# Mutating a minibinder against an Acidobacteriota polysaccharide deacetylase family protein

Target sequence: MTLPMYLGSVSVVGAAAGVGSALAAGALAWGAVAPGSQLFGPTIRRTGNPRTIALTFDDGPNPHATPRLLRLLEAHGVRATFFLIGGFVRACPGLVAEIAARGHVIGNHTDTHPSLLMLSPRRIADELSRCQDAIESACRLRPVWMRPPFGFRGPQLSAVVRGAGFRGVVMWSRWAWDWKPQPLTRTIARLRPVCGGDIVVLHDGDYRHLGADRHPTVAALEHCLPLWRDAGFQFVTLDHLAPAKSLSPTPAPADVHASQRSPSDPAQGQPAGEKTRD

Starting binder sequence: MKKFSEDDEKEFEEFLDEMNKEDFPPGHHDDYFKQLFKLIFVFSNILSDEELESYLEEFFEFVSKDEDFPDDFKEDFKKLLEFFRKFRKKRKKK

Predicted structure:
């Protein structure tokens, strides 16, 4: 077993003495923060289907940005996944019900958005439980996905998440850095080159301020959605992911003719019953 | 007992105050950087100077090679490690 990382509670003297142990601690620190790391347990960071993209939004509901985002997604026929902060859910329960009623998936982004690296398993469980209660009260759904604040994962997280009944910890494979003050063109440049199977992380909220300005995120997505559809990508929620082991990953580059998606395939569930499990 | 104590928290807040006074990294007000640095700072009062340097170098090496981090972030992160080293020197001299 490598050194466990519990910020503020880890005794390093007995386990990280010497230069070799400090090098290992550096690697563990990277493993805790890197979006692609599986060091502290399995995460879901891709859709598993090279023809699909999953759009995900953190830090909502946002009474200013989220309604505009919902209209944009509806205009393009896109369903997405929203990782909500429990405190904001309690402030905006009607908006949460609207997200659910439009067929989007709701995930758990903790109650107060603390770094989980510094929390005990019990404190993490409390954060998750309060957020679950808020979401269930607002829309009568109980999320099965969670995303850790900042993407930070410690060795304690996987067991707590399983014990709370979640199906998984969701990370991402495409990061716009849309929370950072930057020109809109920079955000677009980071989003445009999505690959098939990407889970894209965006922010319709700001965990510090209910109703924060997220116009740049909505504007960047408004630019990119038509381009991605013209490239032939299908948009999925996290509830429609294929099991990872059952997929043969094939890149879906832009040179896959967008007009040749199984032209004869009416595979959309003709009976609404096939799609009611959504 | 070597864990993130009240003294460690106070020292981290002093570091944040020094960063804010110099607006460093320039134009960066995001708590993501603060949370990332808290992880680095945990070891600063436990490790020897040589051990801490090895820790910082290894962490930066992994960040630098990670394609999920953009180049401007990596450059800001490098400068922030240099700022942290200067902060430690000032604290050491008191």

Every structure and binding outcome here is computed, and none is measured.

1. Against the target, the L36V+E50A+P70D variant is predicted to perform far worse than the baseline, here the starting design. Originally, binder L36 rests on target V33 and F152, E50 on target V19, and P70 on target W177 and R190. The variant cannot be placed reliably, so contacts cannot tell us which mutation is responsible.

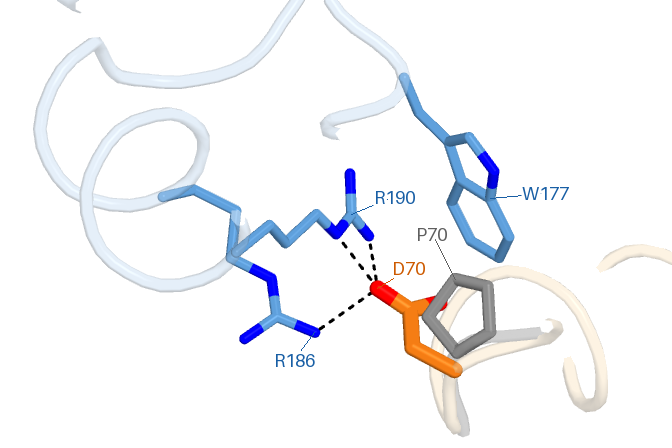
P70D beside target W177, R186 and R190, with the old side chain gray, the new one orange and target residues blue. Dashes in these pictures mark polar contacts in a single prediction; the text counts only contacts that most of the models share.

2. In terms of binding, K2L+K3E+F43A is expected to make the binder far inferior to the baseline. Binder L2 picks up target Y6, while position 3 still has no steady partner. Binder F43 lies against target M5 and A25, whereas alanine meets target V13 instead. Losing the large hydrophobic ring is a plausible cost, though it is not isolated.

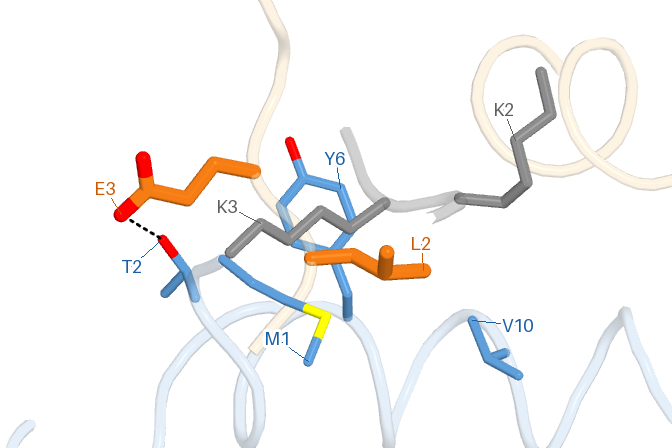
K2L+K3E near target M1, T2, Y6 and V10, with the old binder overlaid on the new pose.

3. Set against the baseline, Y32F+V42A+P70R has far inferior computed binding. Binder Y32 normally sits among the target aromatics F150, F152, W175 and W179, while binder V42 makes no lasting contact. No dependable complex emerges, but removing the tyrosine hydroxyl or bringing a positive charge toward target R190 could each hurt.

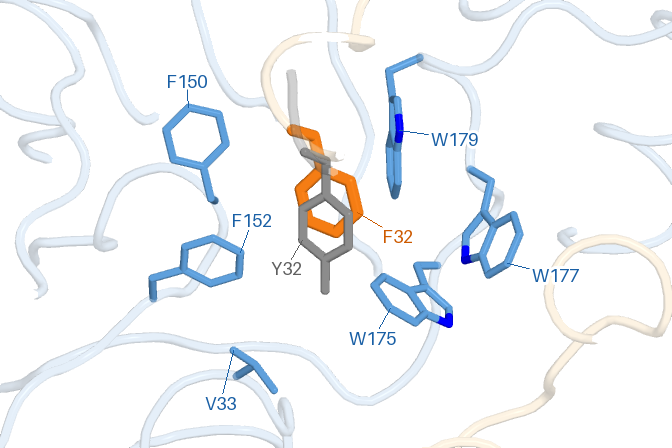
Y32F among target F150, F152, W175 and W179.

4. The S54F variant is predicted to perform far worse than the baseline. Serine and phenylalanine both touch target L23 from helix 3, so the ring finds no new partner. Elsewhere, binder L36, P70 and D72 lose target F152, R190 and K180, respectively, suggesting that the bulk shifts the binder in this background.

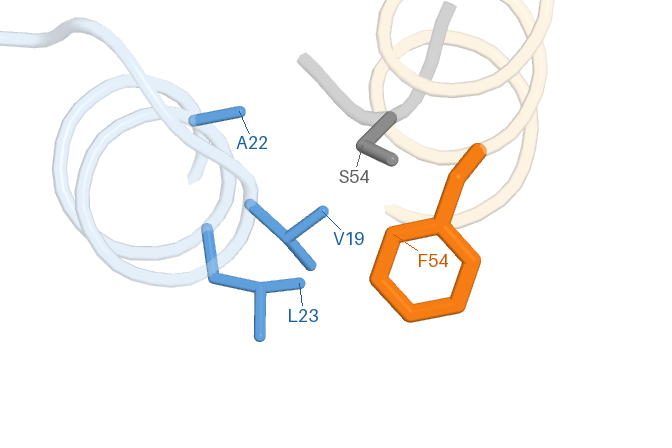
S54F beside target V19, A22 and L23.

5. D30E+Y55H+F59I is expected to leave binding far inferior to the baseline's. Binder D30 touches target W179 from a loop, while binder Y55 and F59 together cover the target helix from A22 to V33. The variant has no trustworthy placement. Small target residues such as G26 and A29 offer a flat surface that may suit broad rings better than polar histidine or branched isoleucine.

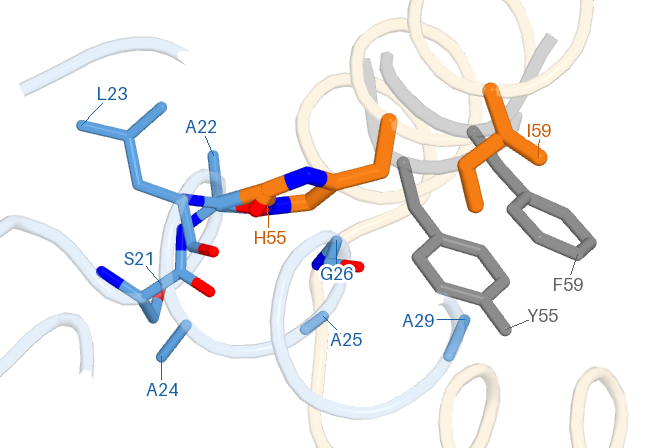
Y55H+F59I along target A22, A25, G26 and A29.

6. Compared with the baseline, Y32S+S54L+D72N is computed to bind far less well. Serine removes the ring from the target's aromatic cluster, and leucine adds bulk beside target L23. Asparagine removes the charge that pairs binder D72 with target K180, R186 and R190. Any of these could matter, and there is no reliable structure to separate them.

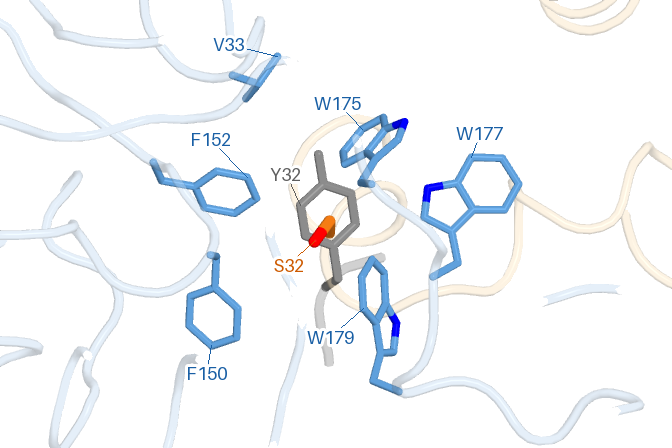
Y32S among target F150, F152, W175 and W179.

7. Against the target, D31V+F59S+F69W is predicted to fare far worse than the baseline. Valine cannot make binder D31's side-chain hydrogen bond to target Y207, and serine cannot cover the target helix as binder F59 does. Tryptophan may crowd the site where binder F69 meets target A34, P35, W175 and W177. These are inferences, since the variant's position is unresolved.

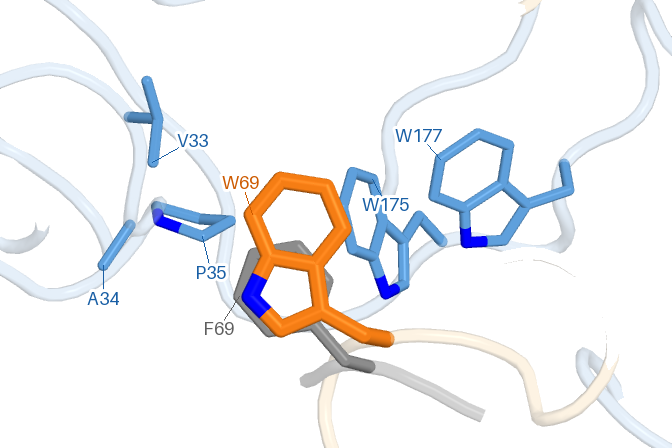
F69W beside target A34, P35, W175 and W177.

8. Q35W is expected to make the binder far inferior to the baseline. Binder Q35, on helix 2, lies against target F150 and F152, and with tryptophan no convincing complex forms. Despite the aromatic neighbours, there is probably too little room for an indole.

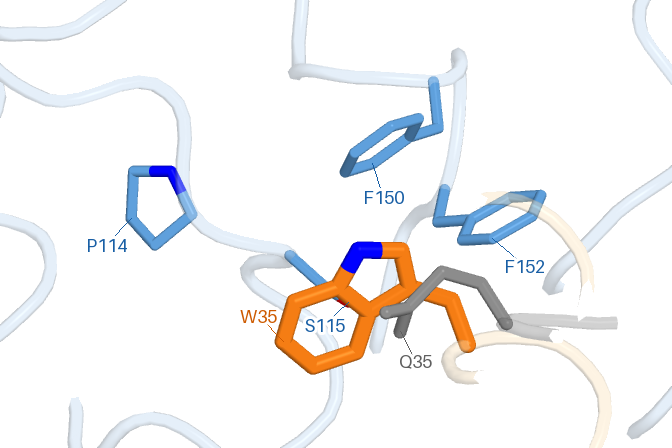
Q35W near target S115, F150 and F152.

9. Set against the baseline, E50L+S54F+Y55F has superior predicted binding. Binder position 50 lets go of target V19, and binder F54 now spans target V19 and L23. Binder F55 keeps the tyrosine's contacts with target A22, A25, G26 and A29, a nonpolar patch with little apparent need for a hydroxyl. Binder L36 loses target F152. Since S54F alone fares badly, context matters: perhaps the other mutations let its ring reach target V19. All three are carried into the new baseline.

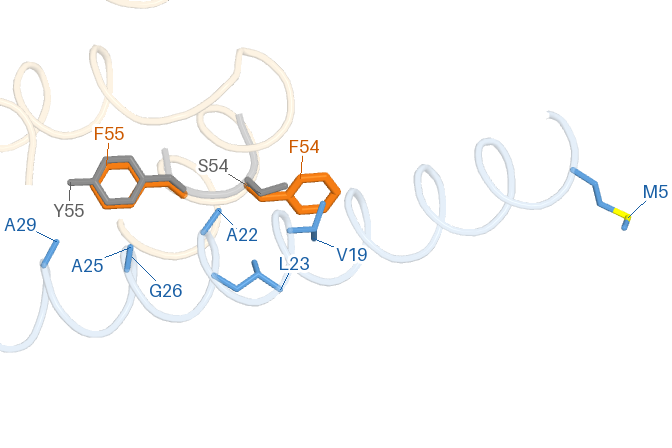
S54F+Y55F against target V19, A22, L23, A25, G26 and A29.

10. The L36Q+L50Y+D68M variant is predicted to perform far worse than this baseline. Binder D68 touches target P35, hydrogen bonds to the target G36 backbone and pairs with target R45, a polar role that methionine cannot fill. Glutamine also puts a polar group by target V33, while binder L50 has no steady contact to lose. With no credible placement, the blame stays unassigned.

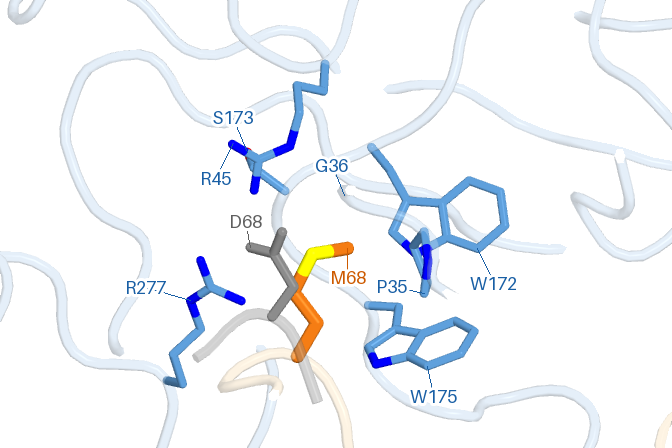
D68M beside target P35, G36 and R45.

11. In terms of binding, D31G+V63E+D66L is expected to be far inferior to the baseline. Glycine deletes a side chain that hydrogen bonds to target Y207 and pairs with target R208. The other mutations put a charge where binder V63 grazes target W30 and remove binder D66's hydrogen bond to that ring. The complex is too uncertain to inspect, but disturbing target W30 may contribute.

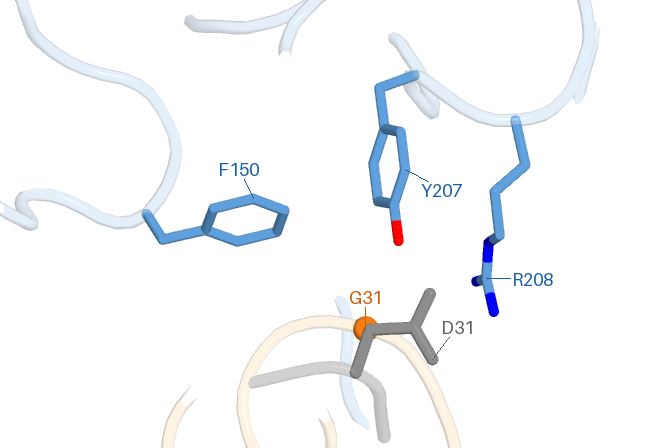
D31G near target F150, Y207 and R208.

12. When D31P is set against the baseline, its computed binding is about the same. Proline gives up the hydrogen bond and salt bridge, but still touches target Y207 and R208 and adds target W179. Binder L36 regains target F152, and binder D68 gains a backbone hydrogen bond with target W175. These gains seem to offset the polar losses, and the baseline keeps D31.

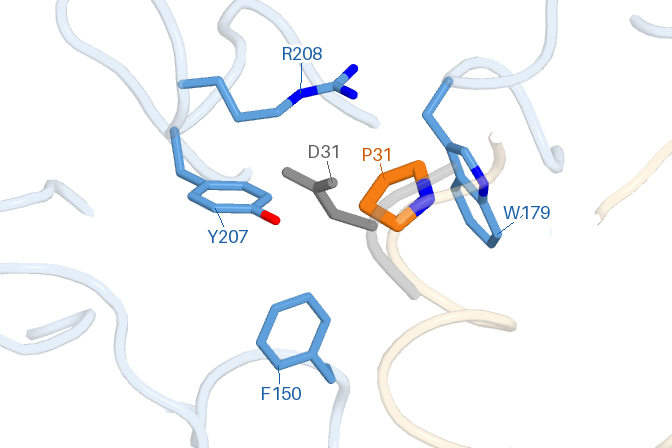
D31P beside target W179, Y207 and R208.

13. Against the target, F59M is predicted to perform worse than the baseline. The phenylalanine covers target G26, A29, W30 and V33, of which methionine retains only A29. Binder D66 loses its hydrogen bond to target W30, and binder F69 slips off target V33 and A34. New contacts from binder F62, V63 and D68 apparently do not make up for the ring.

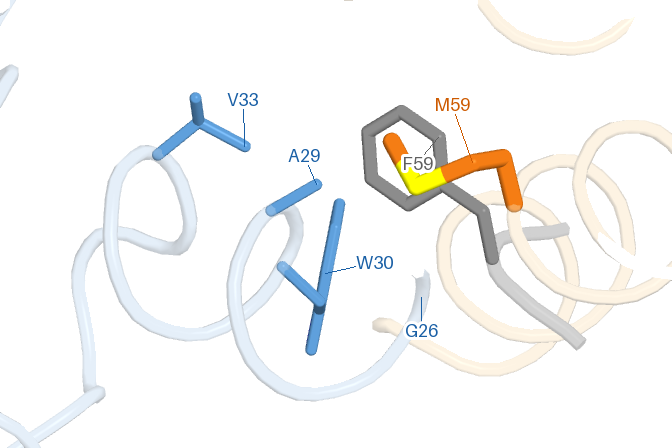
F59M against target G26, A29, W30 and V33.

14. F55L+E58D+F73Y is expected to leave the binder far inferior to the baseline. Binder L55 keeps target A22 and A25 but misses G26 and A29, and the shorter binder D58 keeps target L23 but also misses G26. Binder Y73 adds target W175 alongside W177. Thinner coverage of the target helix is the likeliest cause, although no mutation is tested alone.

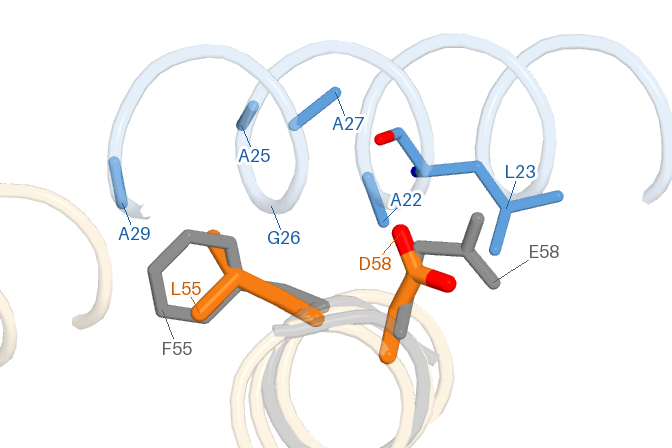
F55L+E58D along target A22, L23, A25, G26 and A29.

15. Compared with the baseline, L39F has superior computed binding. From helix 2, phenylalanine keeps the leucine's contacts with target A29 and L117 and extends to target A32 and V33, probably filling spare hydrophobic space. Binder L36 and F73 gain target F152 and W175, respectively, while binder Q35 loses target F152. L39F joins the baseline.

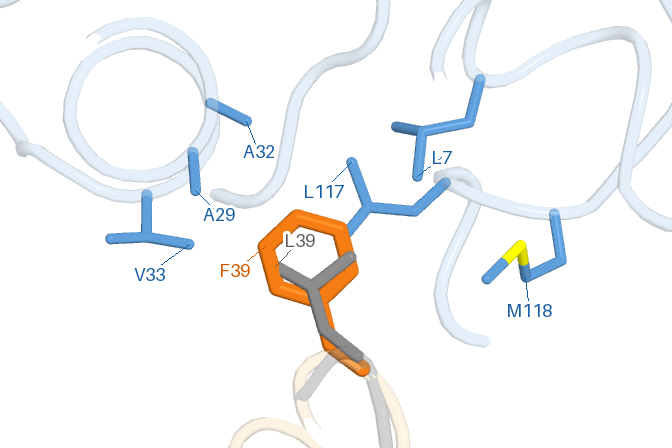
L39F among target A29, A32, V33 and L117.

16. The D31P+Q35E+N45G variant is predicted to perform on par with the baseline. Proline again trades the hydrogen bond to target Y207 for packing across target W179, Y207 and R208, and binder D30 gains a hydrogen bond to target W179. Binder E35 stays on target F150, and binder position 45 has no steady contact either way. None is carried forward.

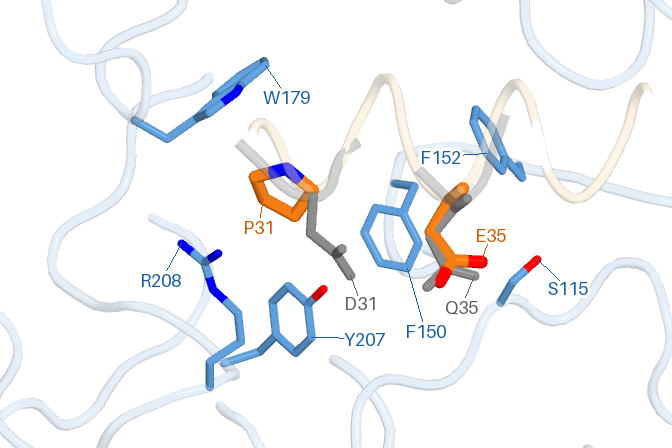
D31P+Q35E near target F150, W179, Y207 and R208.

17. Q35E alone is expected to leave binding level with the baseline's. Glutamate is close to glutamine in shape and touches target F150 as before, though binder F73 loses target W175. Taken with Q35W, this suggests that size matters more than charge here. The baseline keeps Q35.

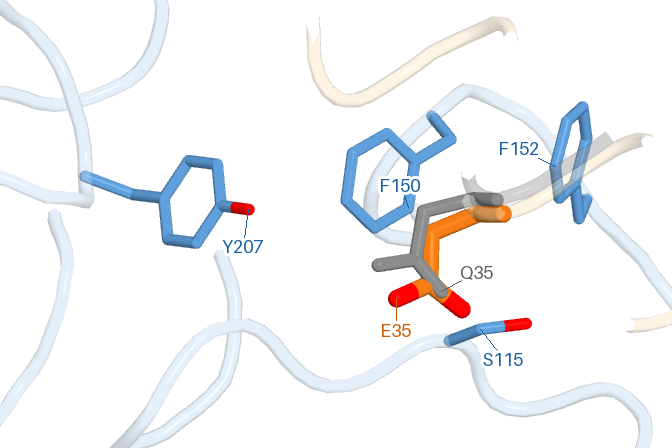
Q35E near target S115, F150, F152 and Y207.

The best design overall carries L39F+E50L+S54F+Y55F. It is predicted to bind far better than the start, with a confidently modelled interface.

Final sequence: MKKFSEDDEKEFEEFLDEMNKEDFPPGHHDDYFKQLFKFIFVFSNILSDLELEFFLEEFFEFVSKDEDFPDDFKEDFKKLLEFFRKFRKKRKKK

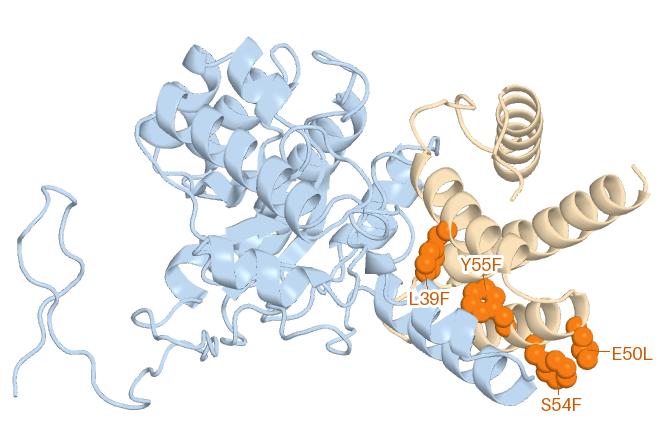
The final complex, with the target pale blue, the binder pale orange and the side chains of L39F+E50L+S54F+Y55F as orange spheres.

The predictions favor broad hydrophobic rings over the target's helical stretch from V19 to V33. Single mutations support phenylalanine at binder positions 39 and 59, while F54 and F55 are favored as a set with L50. The models also retain binder Y32 in the target's aromatic cluster, F69 and F73 by target W175, D66 at target W30, and the acidic D68 and D72 opposite target R45 and R190. These positions are only mutated in combination, so their individual importance is less certain.

Binder position 31 tolerates aspartate or proline, and position 35 glutamine or glutamate. The predictions argue against tryptophan at 35, methionine at 59 and S54F on its own, and more tentatively against shrinking other interface rings or neutralizing the acids that face target R45 and R190.